Client: The target is large ribosomal subunit protein mL49 from Agaricomycetidae: MTKGSRALSTSPVLASTATGHPYSVPRNSRGSLPVYTDIRNAGTRHQTLIRNIDGDPNALVKDLTKALFSDLAHVRVQVTHHRHIVISGGRFKHKIVDWLKAKGF

The starting antibody Fv, with heavy (HC) and light (LC) chains each numbered sequentially, is: VH: QVQLQQPGAELVKPGASVKLSCKASGYTIADYFTNWVKQRPGQGLEWIGNVLPEEDMINYNEKFKNKATLTVDTSSSTAYMQLSSLTSDDSAFYYCVRSEGGYDWYWGQGTLVTVSA VL: EIVMTQAAPSVPVTPGESVSISCRSSKSLLDPDGGTDLNWFLQRPGQSPQLLIYRVSERHSGVPDRFSGSGSETAFTLRTSRVEAEDVGVYYCMQAYNDLITFGSGTKLELK

In silico complex, binder last:
Amino acid sequence: MTKGSRALSTSPVLASTATGHPYSVPRNSRGSLPVYTDIRNAGTRHQTLIRNIDGDPNALVKDLTKALFSDLAHVRVQVTHHRHIVISGGRFKHKIVDWLKAKGF
Amino acid sequence: QVQLQQPGAELVKPGASVKLSCKASGYTIADYFTNWVKQRPGQGLEWIGNVLPEEDMINYNEKFKNKATLTVDTSSSTAYMQLSSLTSDDSAFYYCVRSEGGYDWYWGQGTLVTVSA
Amino acid sequence: EIVMTQAAPSVPVTPGESVSISCRSSKSLLDPDGGTDLNWFLQRPGQSPQLLIYRVSERHSGVPDRFSGSGSETAFTLRTSRVEAEDVGVYYCMQAYNDLITFGSGTKLELK
């Protein structure tokens, strides 16, 4: 009898709205906001990544774009892998971290 | 506003080295890639490499790895490229270029290096 | 090594015409996460190059909307729909895949 792969999972991560937003951004194991910089292609590709968003990451994309990037035509903000956001078009780690802190995260 | 100032010309002898300067103004040089690009008269463009001081990043085109050495002095807002063991093949315009992402590119006016016996 | 080829070394045009300039890469420029860092530059006579298009199709700030870019993987096109005298110069494509920047051979746009 072959056991399926279902036995390897823990409970799914549930959405959190503890801050009053339809999303939350839990800190990583080092206590920092999970905002990372990725620079590729000899600097022609700058990305900032927000990882492990709980709740509704599309709502976070909307709020983030409106607050920080509405005037920047070259910046794209996209949800990836259901729980992550990729910001393309610049180095925004500091700006995003400060904005998340101001929202209570 | 953003300016990259380069000397207009350098006359050098074969076998010597030359250190080309690129003075940045209107921005913080440490926050941007400074690229170097070679263009022989009437010819196309060749990328040599770049440096981003803030992230301690340096990239070289393998073709130039033993020819060029790239540095940035952030205190003087000046990028440098040293070319070693000069030959006539090194006679060209050399541009310094500020870049960020794909979208932000500002070129200096270039330095004409002439290698002449 | 990625070789960037612009098959036409020059293209003569009459003001007001539409023109397309082709650029081909020897390998796909598609990044693993779906983007492509392919730029177009114009070098006018006696001047340094200037950015026109980045990321295949994005117009740089201040570039007239008659310029557009398209393509994917190995084949890319710059188009200008109404050529003006100030459009004369050499057009270079540029790729940056795997931390190596390579320029195309250049295509000179000339008025007849």

Consultant: Every structure and effect here is computed rather than measured.

Client: HC Asp31 hydrogen-bonds through its backbone to target Arg91, and HC Tyr103 lies against target His74, Gly89 and Gly90. With glutamate in place of Asp31 and aspartate in place of Tyr103, would binding suffer?

Consultant: Yes, predicted binding would suffer. No reliable pose emerges, so the cause is uncertain.

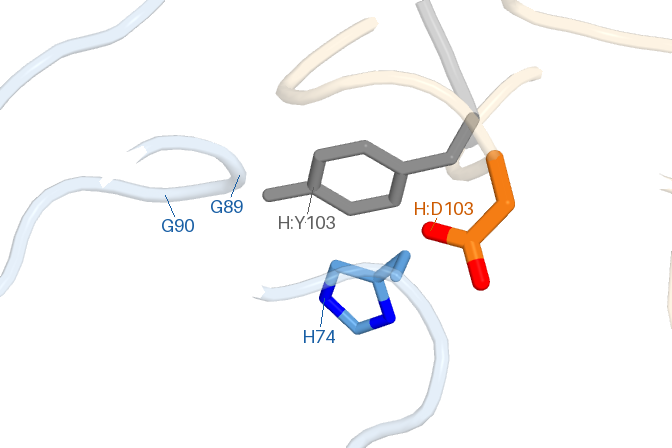
Aspartate replacing HC Tyr103, overlaid near target His74, Gly89 and Gly90, with old side chains gray, new ones orange and target residues blue. Only one of the repeated predictions is pictured each time, with dashes for its possible hydrogen bonds; the text counts only contacts that most of the models share.

Client: What verdict would you give tyrosine in place of LC Gly34, which has no steady contact, plus leucine in place of LC Tyr97, which grazes target Asn41?

Consultant: Favourable; predicted binding goes up, and this becomes the parent sequence. Tyr34 meets target Arg45, Gln47 and Ser88 and hydrogen-bonds to the His46 backbone, while Leu97 stays peripheral. The added ring plausibly outweighs a few lost polar contacts, though neither replacement is isolated.

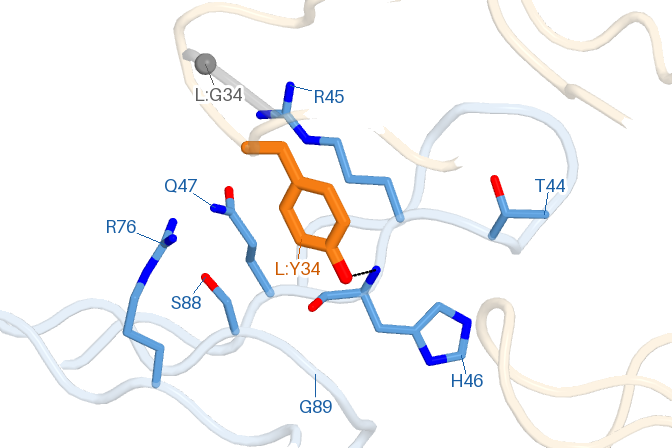
Tyrosine replacing LC Gly34, near target Arg45, His46, Gln47 and Ser88.

Client: What's the verdict on glutamate alone in place of HC Asp31, the backbone partner of target Arg91?

Consultant: Neutral. Predicted binding is essentially unchanged. The backbone bond survives the longer side chain, which casts suspicion on Asp103 in the first candidate.

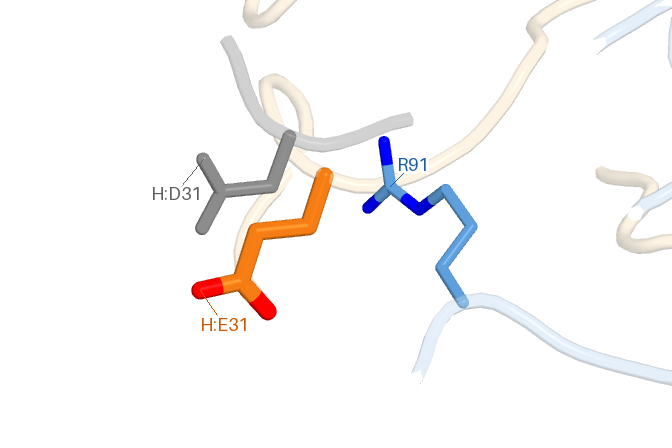
Glutamate replacing HC Asp31, near target Arg91.

Client: Is the binder improved by aspartate in place of HC Gly102, now only brushing target Thr44?

Consultant: It appears so, greatly, and this is the new parent sequence. Asp102 makes a backbone-to-backbone hydrogen bond with Thr44, and HC Glu100 gains contacts with target His46 and Gly90. Aspartate is less flexible than glycine and may steady the loop.

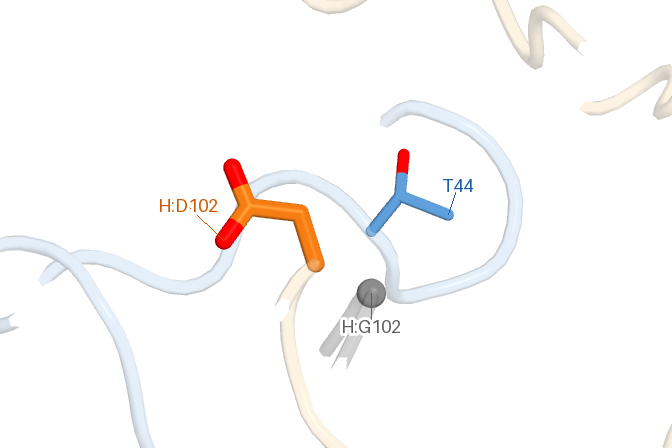
Aspartate replacing HC Gly102, near target Thr44.

Client: LC Leu97 grazes target Asn41, and LC Asn98 bonds to it through the backbone. With tyrosine in place of Leu97 and arginine in place of Asn98, is this a worse binder than the parent sequence?

Consultant: Yes, it is predicted to bind worse. Both contacts persist, leaving the drop unexplained.

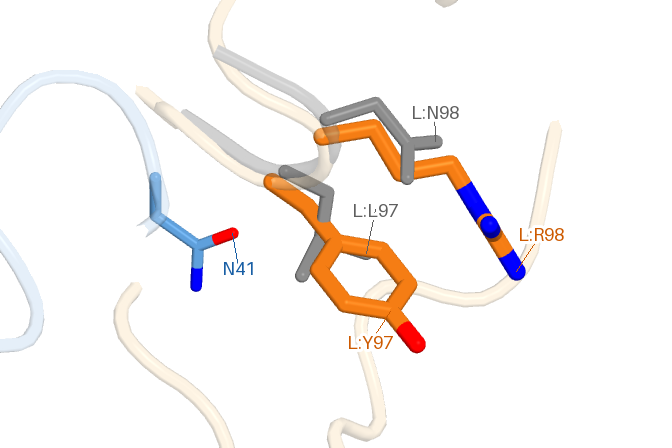
Tyrosine and arginine replacing LC Leu97 and Asn98, near target Asn41.

Client: HC Gly101 pairs backbones with target Gly43, and HC Tyr103 rests on target His74. With leucine in place of Gly101 and arginine in place of Tyr103, would binding suffer?

Consultant: Yes, severely, in the prediction. Arg103 hydrogen-bonds to His74. Leu101 keeps the backbone bond and reaches target His46, Gly89 and Gly90, but HC Glu100 loses His46 and Gly90, suggesting crowding.

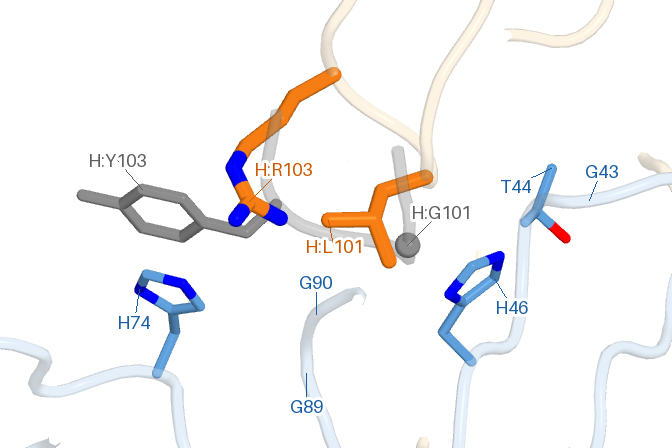
Leucine and arginine replacing HC Gly101 and Tyr103, near target Gly43, His46 and His74.

Client: HC Glu100 touches target His46, Gly90 and Arg91. What verdict would you give asparagine in its place, plus glycine in place of HC Tyr103, which sits on target His74?

Consultant: Unfavourable; predicted binding goes far down. Asn100 only hydrogen-bonds to Arg91, Gly103 makes no lasting contact, and HC Asp102 loses target Thr44. Stripping so much packing probably loosens the loop.

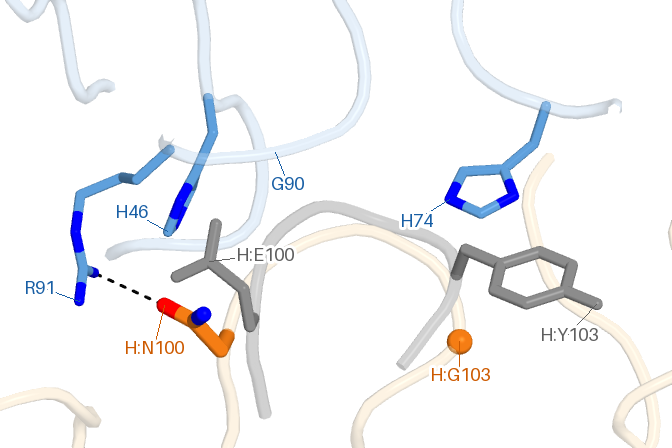
Asparagine and glycine replacing HC Glu100 and Tyr103, near target His46, His74 and Arg91.

Client: LC Tyr34 now lies against target Arg45 and Gln47, with a backbone bond to Arg76. What's the verdict on histidine in its place?

Consultant: Unfavourable, with much weaker predicted binding. His34 retains only Arg45, so the smaller ring seems unable to span this patch.

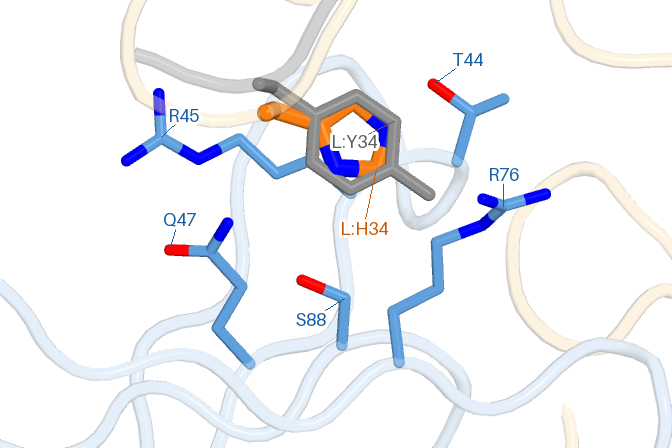
Histidine replacing LC Tyr34, near target Arg45, Gln47 and Arg76.

Client: LC Asp99 hydrogen-bonds to the backbone of target Asn41 and Ala42. Is the binder improved by phenylalanine in place of both Asp99 and LC Tyr34, the ring against target Arg45 and Gln47?

Consultant: It appears not; predicted binding worsens sharply, with no trustworthy pose. Both side chains lose their hydrogen-bonding groups, and either could be responsible.

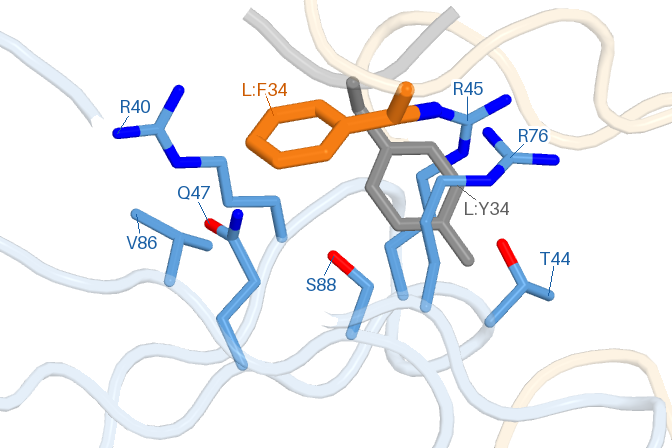
Phenylalanine replacing LC Tyr34, near target Arg45, Gln47 and Arg76.

Client: HC Phe33 covers target Ile39, Ala42 and Gly43. Is the binder worse with proline in its place and tryptophan in place of LC Tyr34, beside target Arg45 and Gln47?

Consultant: Yes, it is predicted to bind far worse. Trp34 keeps that packing and adds target Ser88, but lacks the Arg76 bond. Pro33 merely skims target Arg91, and HC Met57 leaves Ile39, so lost hydrophobic cover may contribute.

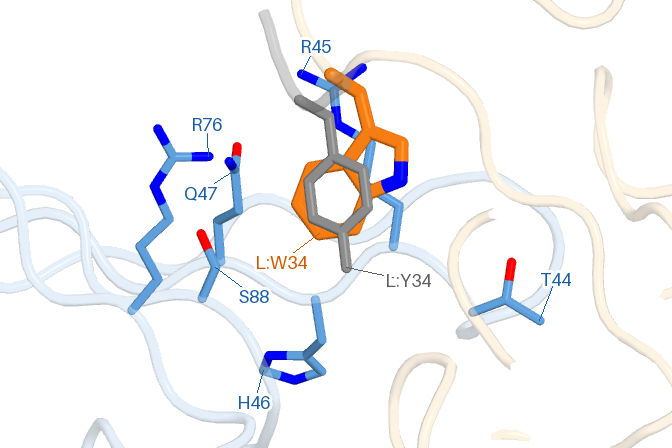
Tryptophan replacing LC Tyr34, near target Arg45, Gln47 and Ser88.

Client: With asparagine in place of LC Asp99, which bonds to target Asn41 and Ala42, would binding suffer?

Consultant: No, it is expected to hold steady. Asn99 reaches the same two backbones, suggesting that hydrogen bonding matters here more than charge.

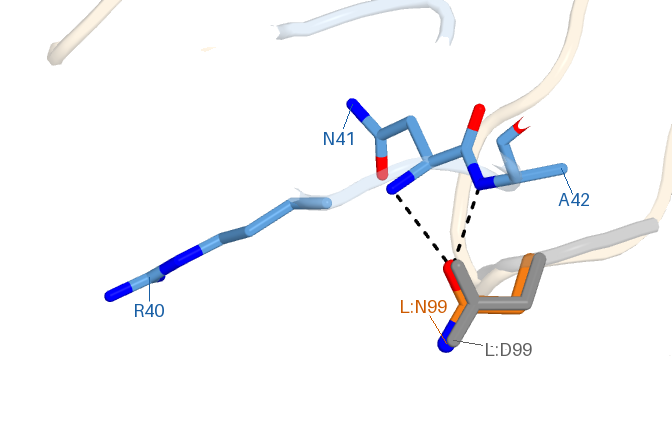
Asparagine replacing LC Asp99, near target Asn41 and Ala42.

Client: What verdict would you give valine in place of HC Glu100, which hydrogen-bonds to target His46 and Arg91 and packs against both and Gly90?

Consultant: Neutral; predicted binding is flat. Valine gives up the hydrogen bonds but touches all three residues, so filling the space seems sufficient.

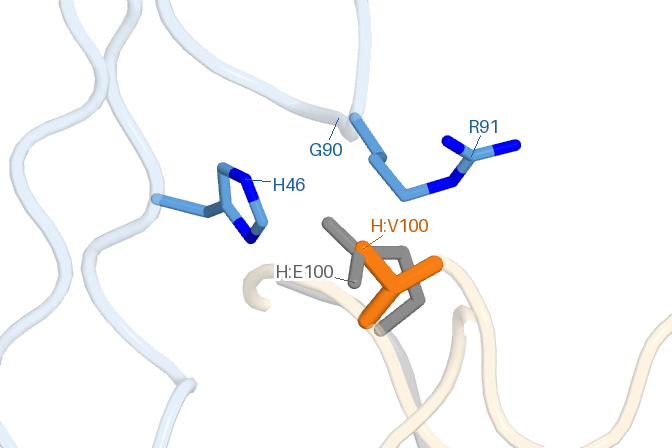
Valine replacing HC Glu100, near target His46, Gly90 and Arg91.

Client: HC Tyr103 and LC Tyr54 both touch target His74. What's the verdict on glutamine in place of Tyr103 and threonine in place of Tyr54?

Consultant: Unfavourable, with weaker predicted binding. Gln103 still reaches His74, but Thr54 falls short. The histidine may prefer aromatic neighbours, though the two effects cannot be separated.

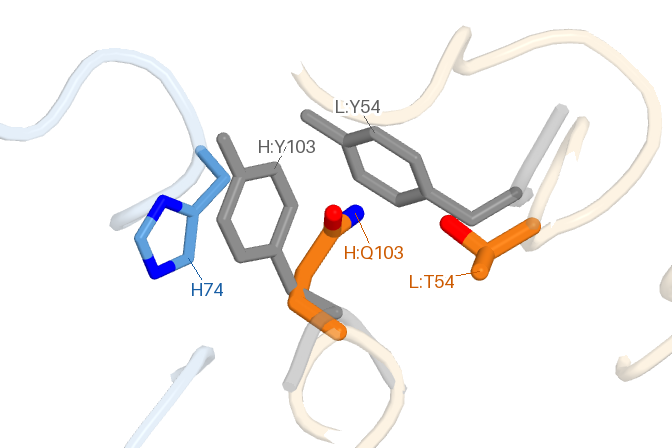
Glutamine and threonine replacing HC Tyr103 and LC Tyr54, near target His74.

Client: HC Asn50 hydrogen-bonds to the backbone of target Ala42, and HC Glu55 leans on target Ile39. Is the binder improved by aspartate in place of Asn50 and serine in place of Glu55?

Consultant: It appears not; predicted binding worsens greatly. Both contacts almost vanish, perhaps because aspartate cannot donate a hydrogen bond as asparagine does and serine is too short.

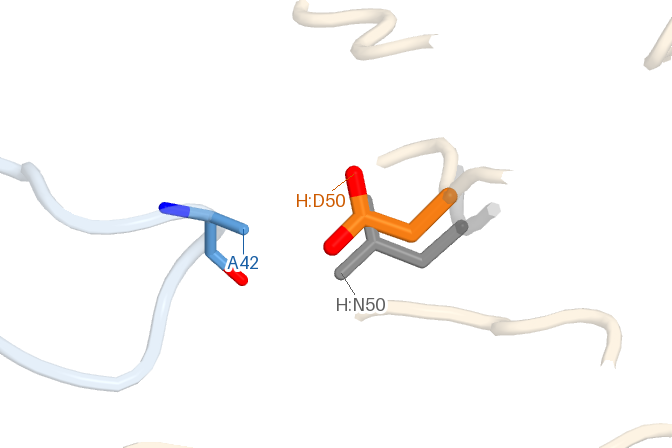
Aspartate replacing HC Asn50, near target Ala42.

Client: LC Arg55 hydrogen-bonds to the backbone of target His74 and lies against target Arg76 despite their like charges. Is the binder worse with glycine in its place?

Consultant: Yes, it is predicted to bind far worse. Gly55 loses both contacts, and HC Glu100 and Trp105 lose target His46 and Thr44, respectively. The arginine's anchoring apparently outweighs any repulsion.

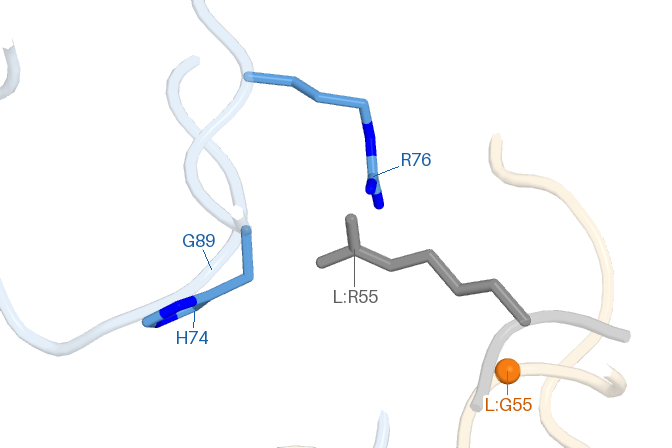
Glycine replacing LC Arg55, near target His74 and Arg76.

Client: HC Phe33 packs against target Ile39, Ala42 and Gly43, and HC Gly101 bonds to Gly43. With glycine in place of Phe33 and proline in place of Gly101, would binding suffer?

Consultant: Yes, heavily, by prediction. Gly33 only brushes target Arg91, while Pro101 trades Gly43 for target His46 and Gly90. The missing ring and proline's lack of a backbone NH could both contribute.

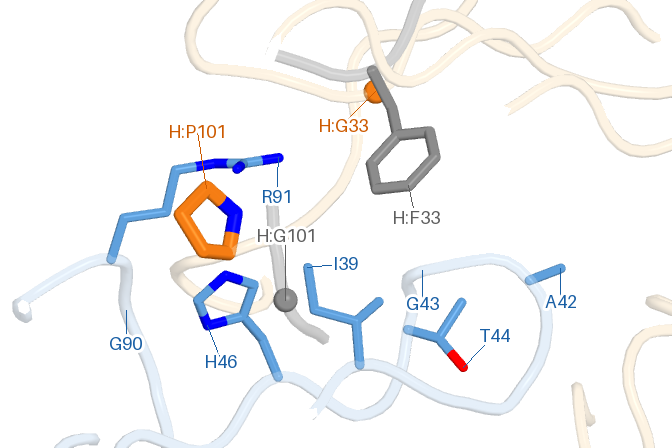
Glycine and proline replacing HC Phe33 and Gly101, near target Ile39, Gly43, His46 and Gly90.

Client: Which design is best overall, and what does this target want?

Consultant: The best carries LC Tyr34, LC Leu97 and HC Asp102, and is predicted to bind far better than the start, with a confidently modelled interface: VH: QVQLQQPGAELVKPGASVKLSCKASGYTIADYFTNWVKQRPGQGLEWIGNVLPEEDMINYNEKFKNKATLTVDTSSSTAYMQLSSLTSDDSAFYYCVRSEGDYDWYWGQGTLVTVSA VL: EIVMTQAAPSVPVTPGESVSISCRSSKSLLDPDYGTDLNWFLQRPGQSPQLLIYRVSERHSGVPDRFSGSGSETAFTLRTSRVEAEDVGVYYCMQALNDLITFGSGTKLELK

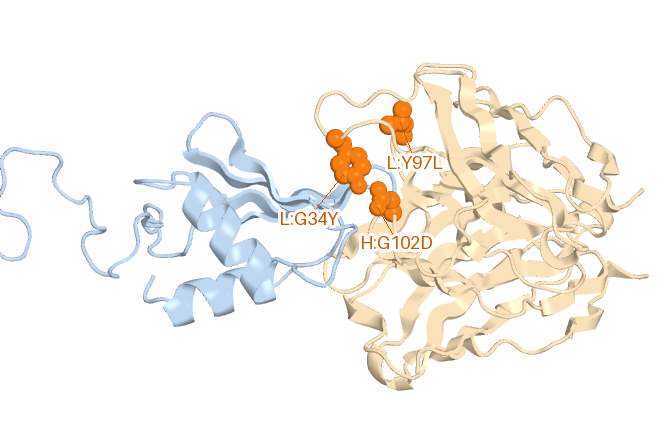
The final complex, with the target pale blue, the binder pale orange and changed side chains as orange spheres.

Consultant: The predictions favour gripping the backbone of the target's Asn41 to Thr44 loop, using HC Asn50, Gly101 and Asp102 and aspartate or asparagine at LC 99. They favour tyrosine at LC 34 against target Arg45 and Gln47, and long, hydrogen-bonding arginine at LC 55 beside target His74 and Arg76. HC 100 takes glutamate or valine, apparently for packing, and HC 31 takes either acid.

Evidence from paired replacements is less certain, but supports keeping HC Phe33 over target Ile39 and Ala42, and HC Tyr103 and LC Tyr54 around target His74. The predictions argue against shrinking those rings or LC Arg55, histidine at LC 34, aspartate at HC 50, and leucine or proline at HC 101.